User: The target is the small ribosomal subunit protein bS20 from a Planctomycetota bacterium, and the binder is a nanobody. Residues are numbered sequentially along each chain as shown, not by an antibody scheme.
Target sequence: MPHSLSAKKRTRQNLRRRQHNRTTKSRIRTAHKRFLDAVDAKDVSTARDRFCVVERLLHRAANNGPIHRNAAARHISRMQKRLAEAEAASA
Starting binder sequence: EVQLVESGGGLVQPGGSLRLSCTTSTSDFSSFRMGWYRQAPGKQRELVASISHSGRANYADSMKGRFTISRDNARNTVFLEMNNLTTEDTAVYYCNAEHLSEDLEEEEYWGQGTQVTVSS

Predicted starting complex, target first:
């Protein structure tokens, strides 16, 4: 097993994985901001749609490894609470 | 690690005006939702106004029409313009900043507060 070849391959894989994880986290961060904007605007129907986008992205990120499943669940729960509060205020 | 420094508080007579400023120490100011809260003696801290990363303002019902929140992302600063002040506005005013970090951590920061006293 050539050590230097395995080390070079691992180095390149680590760089690609790091960039993919940054891109994934950036997409979640952007979607989360859009969700909060809809909540702040009291636009409950848009907030629901944007919550679904963030939830899907979080589940995919948890399955693919850049965030832990427990962290994804915490974000989903906190967003569900914000959405419930916005729905109650609009009733 | 993010520091919020409030200024502009002081003593003012009823009917007067003050402009509060809060300057932040972050290079990522535009990612933050900013807010002003206040706490009068013996009362719970309450929201006065907030402003989203996109500049959308939200006000507590009792502050509508008298207070204006704004932000200047180039100066890392949020403002609260307070007009037609009454003694009921006497409180410590706190700057608040919250966001989701690049690592997806929820982070919230508070300033030390600035005293506003409305007294004849």
């Amino acid at each position: 097993m050539p050590h230097s070849l395995s080390a070079k391959k691992r180095t390149r894989q680590n760089l690609r994985r790091r960039q993919h994880n940054r891109t994934t986290k950036s997409r979640i961060r952007t979607a989360h901001k859009r969700f909060l904007d809809a909540v702040d605007a009291k636009d409950v129907s848009t907030a629901r749609d944007r919550f679904c986008v963030v939830e899907r992205l979080l589940h995919r990120a948890a399955n693919n490894g850049p965030i832990h499943r427990n962290a994804a669940a915490r974000h989903i729960s906190r967003m569900q609470k914000r959405l419930a509060e916005a729905e109650a205020a609009s009733a | 690690e993010v520091q919020l420094v409030e200024s502009g508080g002081g003593l003012v007579q009823p009917g007067g005006s003050l402009r509060l400023s809060c300057t932040t120490s972050t290079s990522d100011f535009s990612s933050f939702r900013m807010g002003w809260y206040r706490q009068a003696p013996g009362k719970q801290r309450e929201l006065v106004a907030s402003i989203s990363h996109s500049g959308r303002a939200n006000y507590a019902d009792s502050m509508k029409g008298r207070f204006t929140i704004s932000r200047d992302n180039a100066r890392n600063t949020v403002f609260l313009e307070m007009n037609n002040l009454t003694t009921e506005d006497t409180a410590v005013y706190y700057c608040n900043a919250e966001h989701l970090s690049e690592d997806l951590e929820e982070e919230e920061y508070w300033g030390q507060g600035t005293q506003v006293t409305v007294s004849s």
All structures and outcomes here are computed by a structure prediction model; no experiment has checked them. The first candidate carries S31F, in CDR1. What does the old residue do, and how does the edit fare?

Reply: In the starting design, the binder's S31 hydrogen-bonds to R29 on a target helix. The candidate ranks higher, so F31 joins the reference. F31 now lies against the target's R29 and K33, while nearby S52 gains a hydrogen bond to D40. A likely reason is that a broad aromatic ring covers the long side chains of R29 and K33 better than a small serine can.

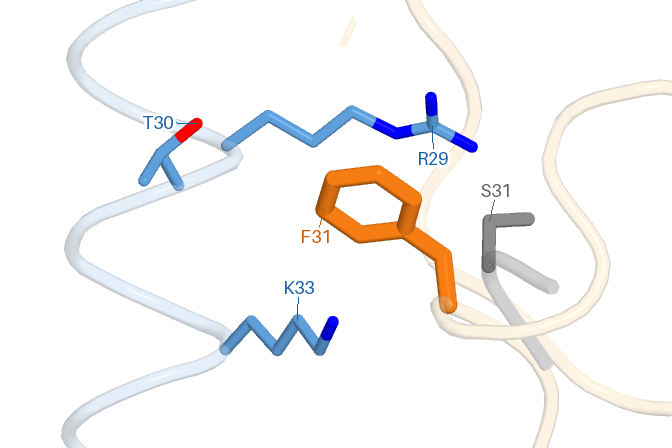
S31F beside target residues R29, T30 and K33, with the old side chain in gray, the new one in orange and the target in blue. The close-ups each come from a single predicted structure, whose polar contacts are dashed; a bond that most other predictions lack is treated as absent in the text.

User: Next is L100D, in CDR3. What is at stake there?

Reply: L100 sits over the target's H32, and its backbone hydrogen-bonds to R29. With aspartate there, the candidate is predicted to bind far worse, and the reference keeps L100. The model no longer places the binder reliably, so new contacts can't be read. The probable cause is the loss of a greasy side chain, for which a short, charged one is a poor substitute.

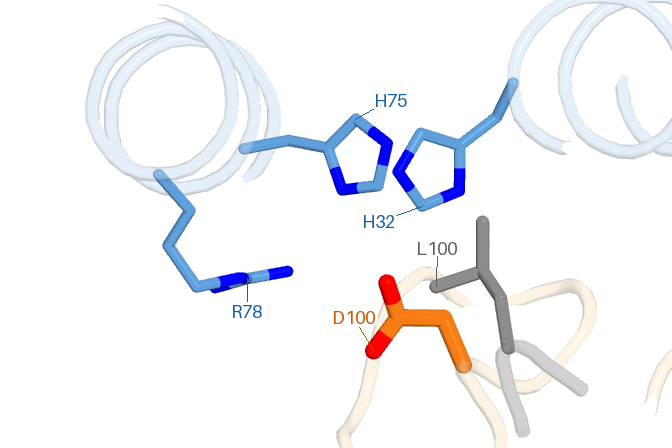
L100D with target residues H32, H75 and R78.

User: Back to CDR1: F31Y keeps the ring and adds a hydroxyl. Does that matter?

Reply: F31 covers R29 and K33 in the reference. The edit is predicted to be harmless, ranking about level, and F31 stays. Y31 rests on the same two target residues, although S52 and R56 each lose a hydrogen bond to D40. The shared aromatic ring probably explains why the two residues are nearly interchangeable.

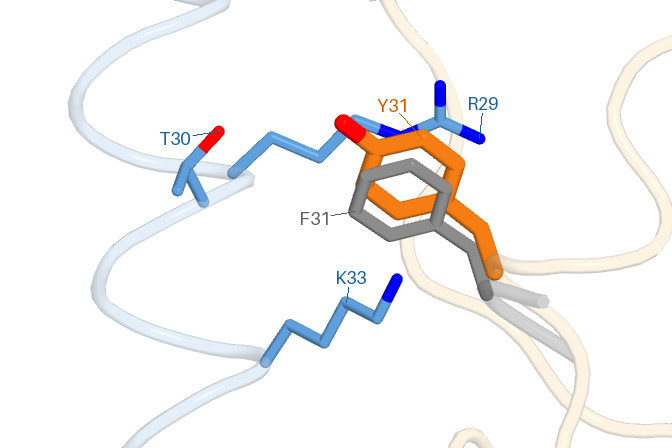
F31Y with target residues R29, T30 and K33.

User: What about H99T, in CDR3?

Reply: H99 hydrogen-bonds to the target's R29. The candidate is predicted to bind better than the reference, and T99 is carried forward. Yet T99 only grazes R29, and S52's hydrogen bond to D40 disappears as well. The contacts therefore don't explain the gain.

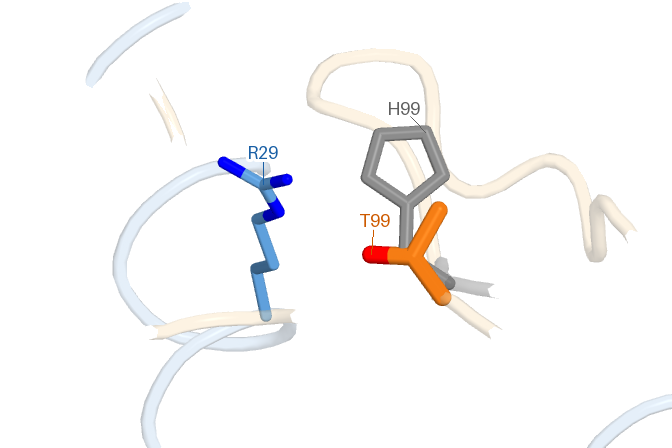
H99T with target residue R29.

User: The next candidate makes two edits in CDR2, S54D and R56Y. What do they replace?

Reply: S54 has only a slight contact with D37. R56 lies against A41 and its side chain hydrogen-bonds to the backbone of D40. Together the edits are predicted to stabilize the complex, and both enter the reference. D54 now rests against D37 despite their matching negative charges, and Y56 covers D40 and A41. Elsewhere, R33 reaches L36 and H53 gains contacts with D37, including a backbone hydrogen bond. Tyrosine's ring may offer a better packing surface here, but the pair was tried together, so neither edit can take the credit.

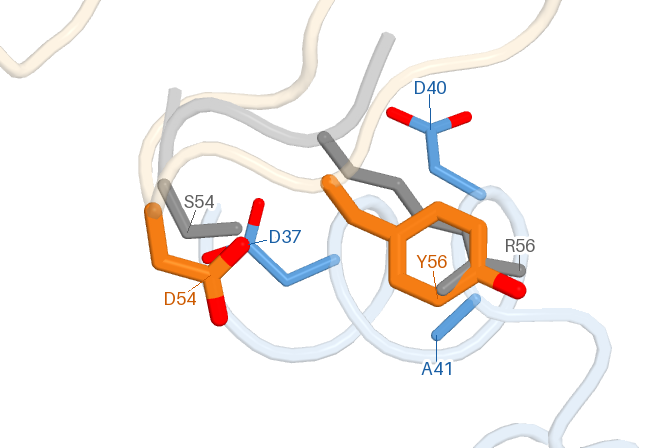
S54D and R56Y with target residues D37, D40 and A41.

User: Now D54P in CDR2 comes together with L104F in CDR3. What does each residue do beforehand?

Reply: D54 sits against D37, whose charge it shares. L104 nestles among K25, I28, R29 and I67, and its backbone hydrogen-bonds to H75. The candidate ranks far lower, so D54 and L104 remain. P54 still meets D37 and F104 still meets the same four residues, but the bond to H75 is gone. So are S30's backbone hydrogen bond to K33 and the contacts of R33 and H53 with L36. New links from T99 to R29 and from E105 to R74 don't make up for this. Which edit does the damage is unresolved.

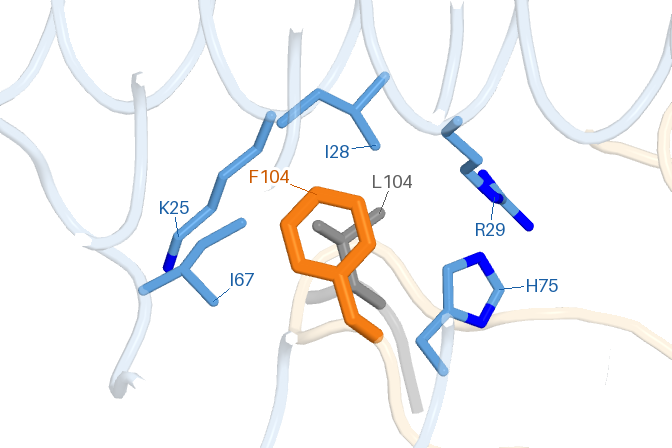
L104F with target residues K25, I28, R29, I67 and H75.

User: E106N removes a negative charge from CDR3. What was that charge doing?

Reply: E106 forms a salt bridge with the target's R78 and rests against it. The edit leaves the ranking about where it was, and the reference keeps E106. N106 has only light contact with H75 and R78. An uncharged asparagine can't form the salt bridge, so that bridge seems to add little to the predicted binding.

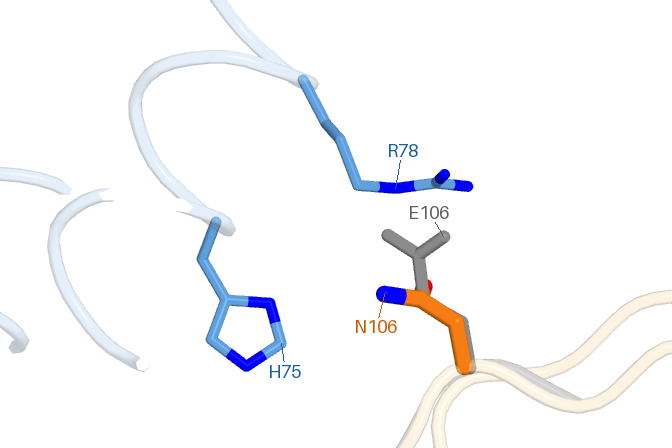
E106N with target residues H75 and R78.

User: Another pair: F31I in CDR1 with S101N in CDR3. What do they start from?

Reply: F31 covers R29 and K33, while S101 lightly touches R29. The pair is predicted to be very harmful, and neither edit is kept. I31 has only faint contact with R29 and K33. N101 gains a backbone hydrogen bond to R29, but D28 loses its salt bridge with that same residue, and S30 and R33 lose contacts too. Isoleucine is greasy but has no ring, which may be part of the problem; the pairing prevents a firmer verdict.

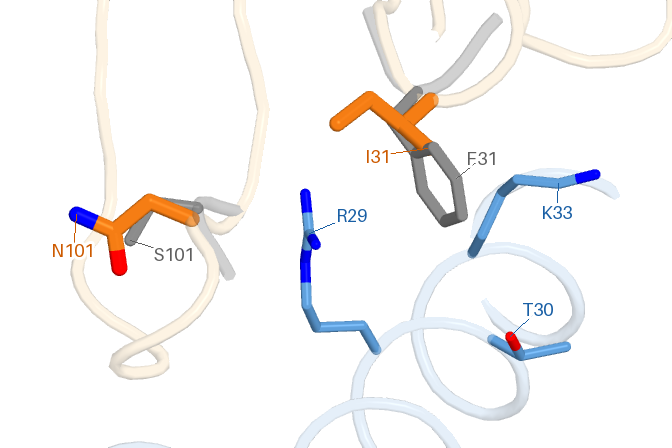
F31I and S101N with target residues R29, T30 and K33.

User: E98D keeps the charge and shortens the side chain. What does E98 reach?

Reply: This CDR3 residue makes only slight contact with the target's R82. The candidate ranks about level with the reference, which keeps E98. D98 has no lasting contact with the target. With so little touching beforehand, there was probably little to lose.

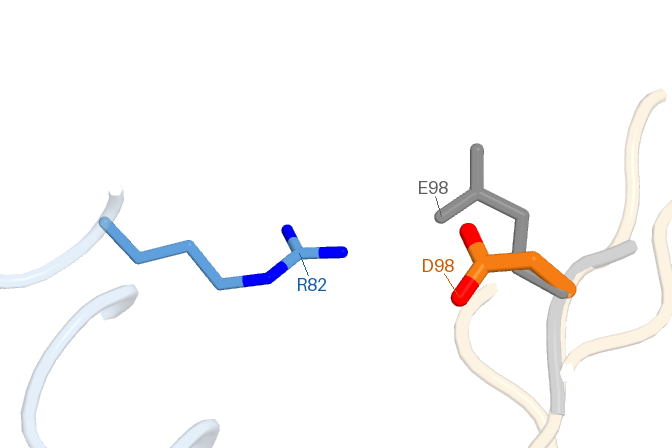
E98D with target residue R82.

User: The next candidate joins R33A in CDR1 to L104F in CDR3. What does R33 contribute?

Reply: R33 forms a salt bridge with D40 and lies against L36, though it also sits near the like-charged R82. L104 fills the patch formed by K25, I28, R29 and I67, with its backbone bonded to H75. The two edits are predicted to destabilize the complex severely, and both are dropped. The model offers no dependable placement for either new residue. Alanine has neither the charge nor the length of arginine, a plausible source of harm, but L104F is present too and has not been tried alone.

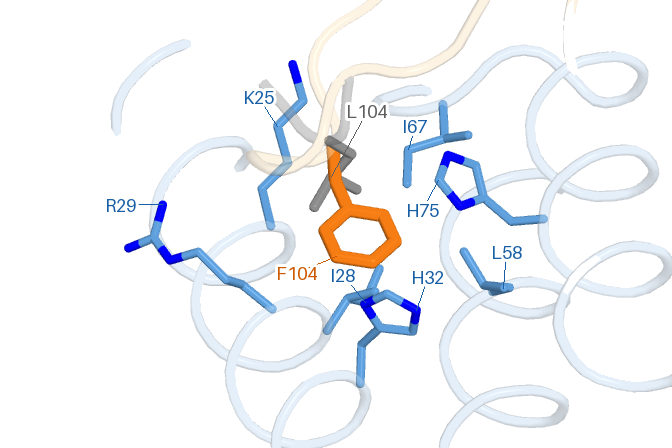
L104F with target residues K25, I28, R29, H32, L58, I67 and H75.

User: Does S30Q, a longer polar residue in CDR1, change anything?

Reply: S30 hydrogen-bonds to K33 through its backbone. The edit is predicted to be harmless, with no clear change in rank, and S30 stays. Q30 keeps just a slight contact with K33, without the hydrogen bond. That bond is apparently dispensable when the neighboring contacts remain.

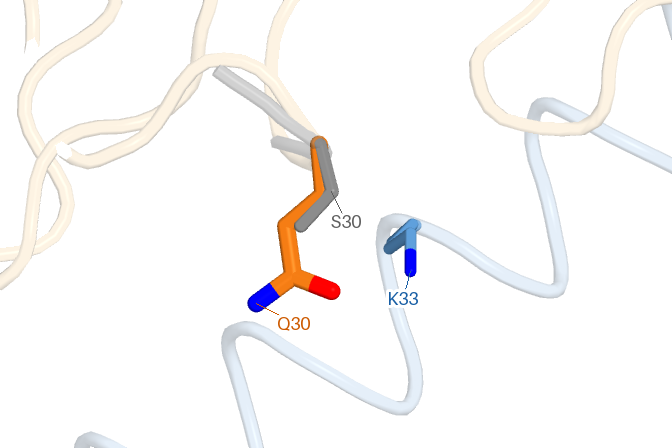
S30Q with target residue K33.

User: S52A strips a hydroxyl from CDR2. What does S52 do in the current reference?

Reply: It rests against D40, having lost its earlier hydrogen bond there. The candidate performs about as well as the reference, and S52 is retained. A52 keeps the contact with D40, which suggests that a small side chain is enough and the hydroxyl matters little.

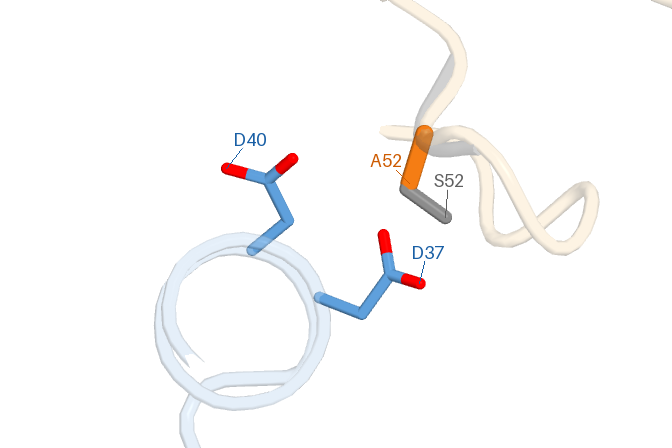
S52A with target residues D37 and D40.

User: And N58T, further along CDR2?

Reply: N58's side chain hydrogen-bonds to the backbone of D40 and to K42, in a loop of the target. Predicted binding is essentially unchanged, so N58 remains. T58 only brushes D40, and both hydrogen bonds are gone. They seem to be worth little in this prediction.

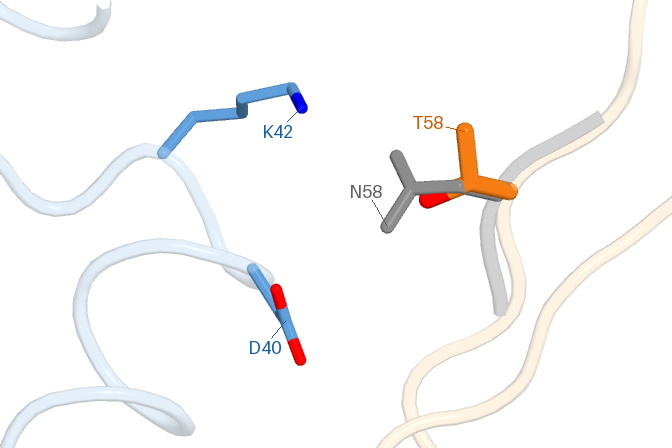
N58T with target residues D40 and K42.

User: F31Q tests position 31 on its own again, now with a polar side chain. How does it do?

Reply: F31 is still the residue lying across R29 and K33. The candidate ranks far lower, and F31 stays. Q31 keeps R29 but loses K33. R33 moves onto D40 and away from L36, and S30 and N58 each lose a hydrogen bond to the target. Glutamine is long enough to reach R29 but lacks an aromatic surface, the likeliest reason for the drop.

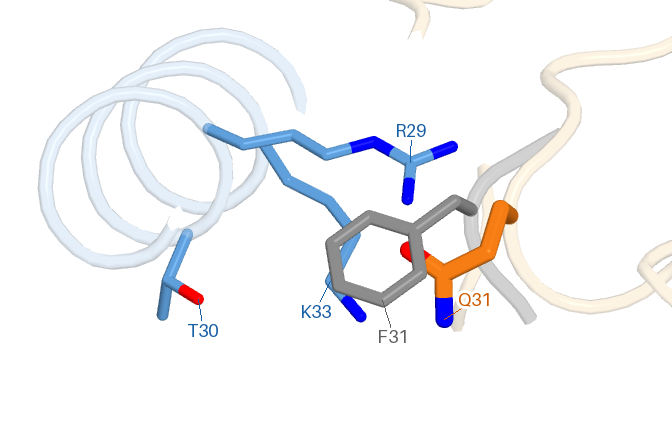
F31Q with target residues R29, T30 and K33.

User: H53D puts an acid in CDR2, close to K33. What would it displace?

Reply: H53 touches K33, L36 and D37, and hydrogen-bonds to D37 through both backbone and side chain. The edit is predicted to be strongly harmful, so H53 is kept. D53 does form a salt bridge with K33, but it gives up L36 and both bonds to D37. Its negative charge now sits near D37's, and that repulsion probably helps cancel the benefit of the new bridge.

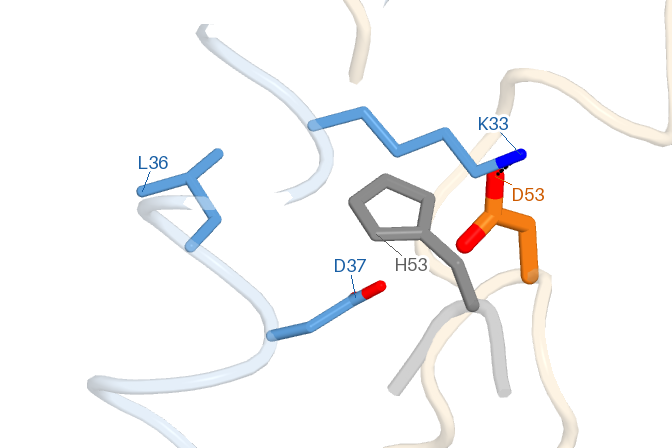
H53D with target residues K33, L36 and D37.

User: L100Q returns to the CDR3 leucine with a polar but uncharged residue. Is that gentler?

Reply: L100 still covers H32 and hydrogen-bonds to R29 through its backbone. The candidate is predicted to bind far worse, and L100 remains. Again the model can't settle on a trustworthy arrangement. Since glutamine carries no charge, the trouble at this position looks like lost greasiness rather than charge alone.

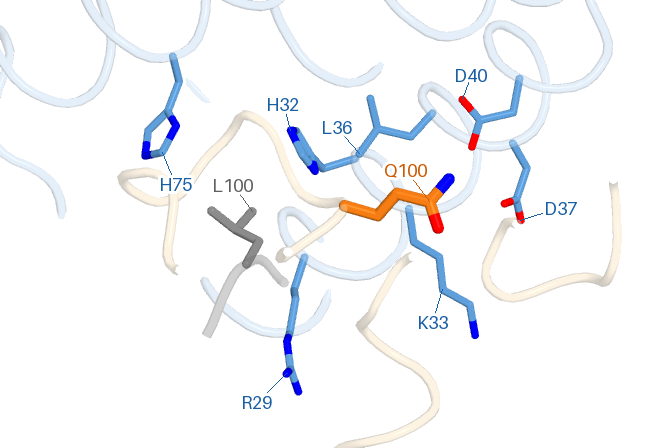
L100Q laid onto the earlier design's pose, with target residues R29, H32, K33, L36, D37, D40 and H75.

User: One candidate combines F31T in CDR1 with Y56E in CDR2. What do those two rings hold?

Reply: F31 covers R29 and K33; Y56 covers D40 and A41. With both replaced, the candidate ranks far lower, and the reference is unchanged. T31 has only a weak contact with R29, and E56 lies near the like-charged D37. S30, R33 and S52 lose contacts as well. Losing two aromatic surfaces and adding a negative charge beside an acid could both contribute, but their shares can't be separated.

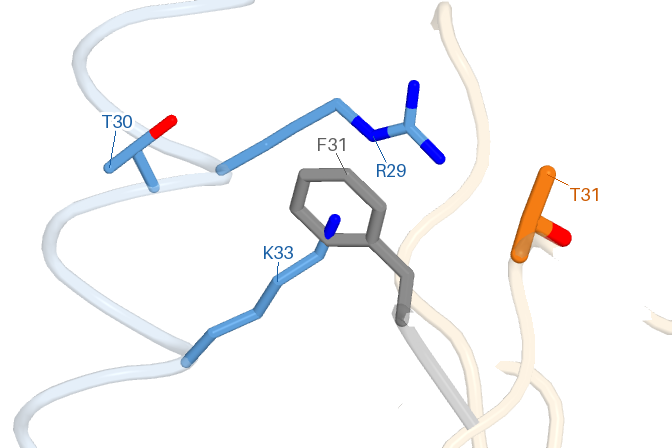
F31T with target residues R29, T30 and K33.

User: Which design is the overall best, and what does this target want from a binder?

Reply: The best is the reference carrying S31F, H99T, S54D and R56Y. It ranks far higher than the start, and its interface is predicted with confidence.
Final binder sequence: EVQLVESGGGLVQPGGSLRLSCTTSTSDFSFFRMGWYRQAPGKQRELVASISHDGYANYADSMKGRFTISRDNARNTVFLEMNNLTTEDTAVYYCNAETLSEDLEEEEYWGQGTQVTVSS

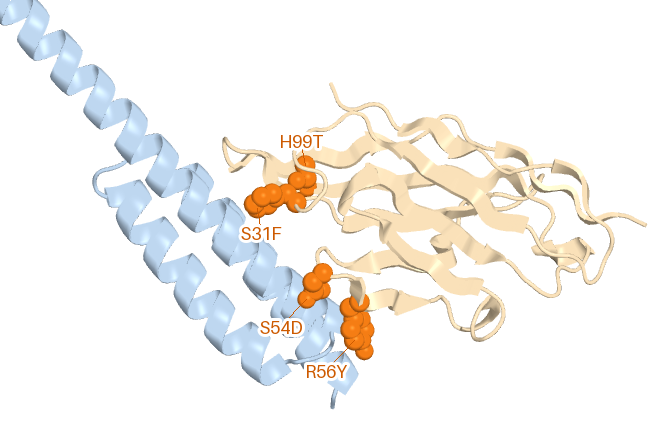
The whole final complex, with the target in pale blue, the binder in pale orange and the side chains that differ from the start as orange spheres.

The predictions favor an aromatic residue at binder position 31, where phenylalanine and tyrosine do equally well over the target's R29 and K33. Glutamine alone fails there, and isoleucine and threonine appear only in failing pairs. Position 100 favors leucine against H32; both polar replacements tried are predicted to be very harmful. Position 53 favors histidine, which links K33, L36 and D37, and an acid there is best avoided.

Other lessons are less certain. R33, between L36 and D40, and L104, in the patch around I28 and I67, look worth keeping, but each was changed only alongside another edit. D54 and Y56 help as a pair, so an acid near D37 is not always ruled out. T99 is favored over histidine for reasons the contacts don't show.

Positions 30, 52, 58, 98 and 106 tolerate the single edits tried, even where hydrogen bonds or a salt bridge vanish. For this target, the predictions favor protecting the aromatic and greasy contacts along the helices first, and not counting on every polar contact to matter.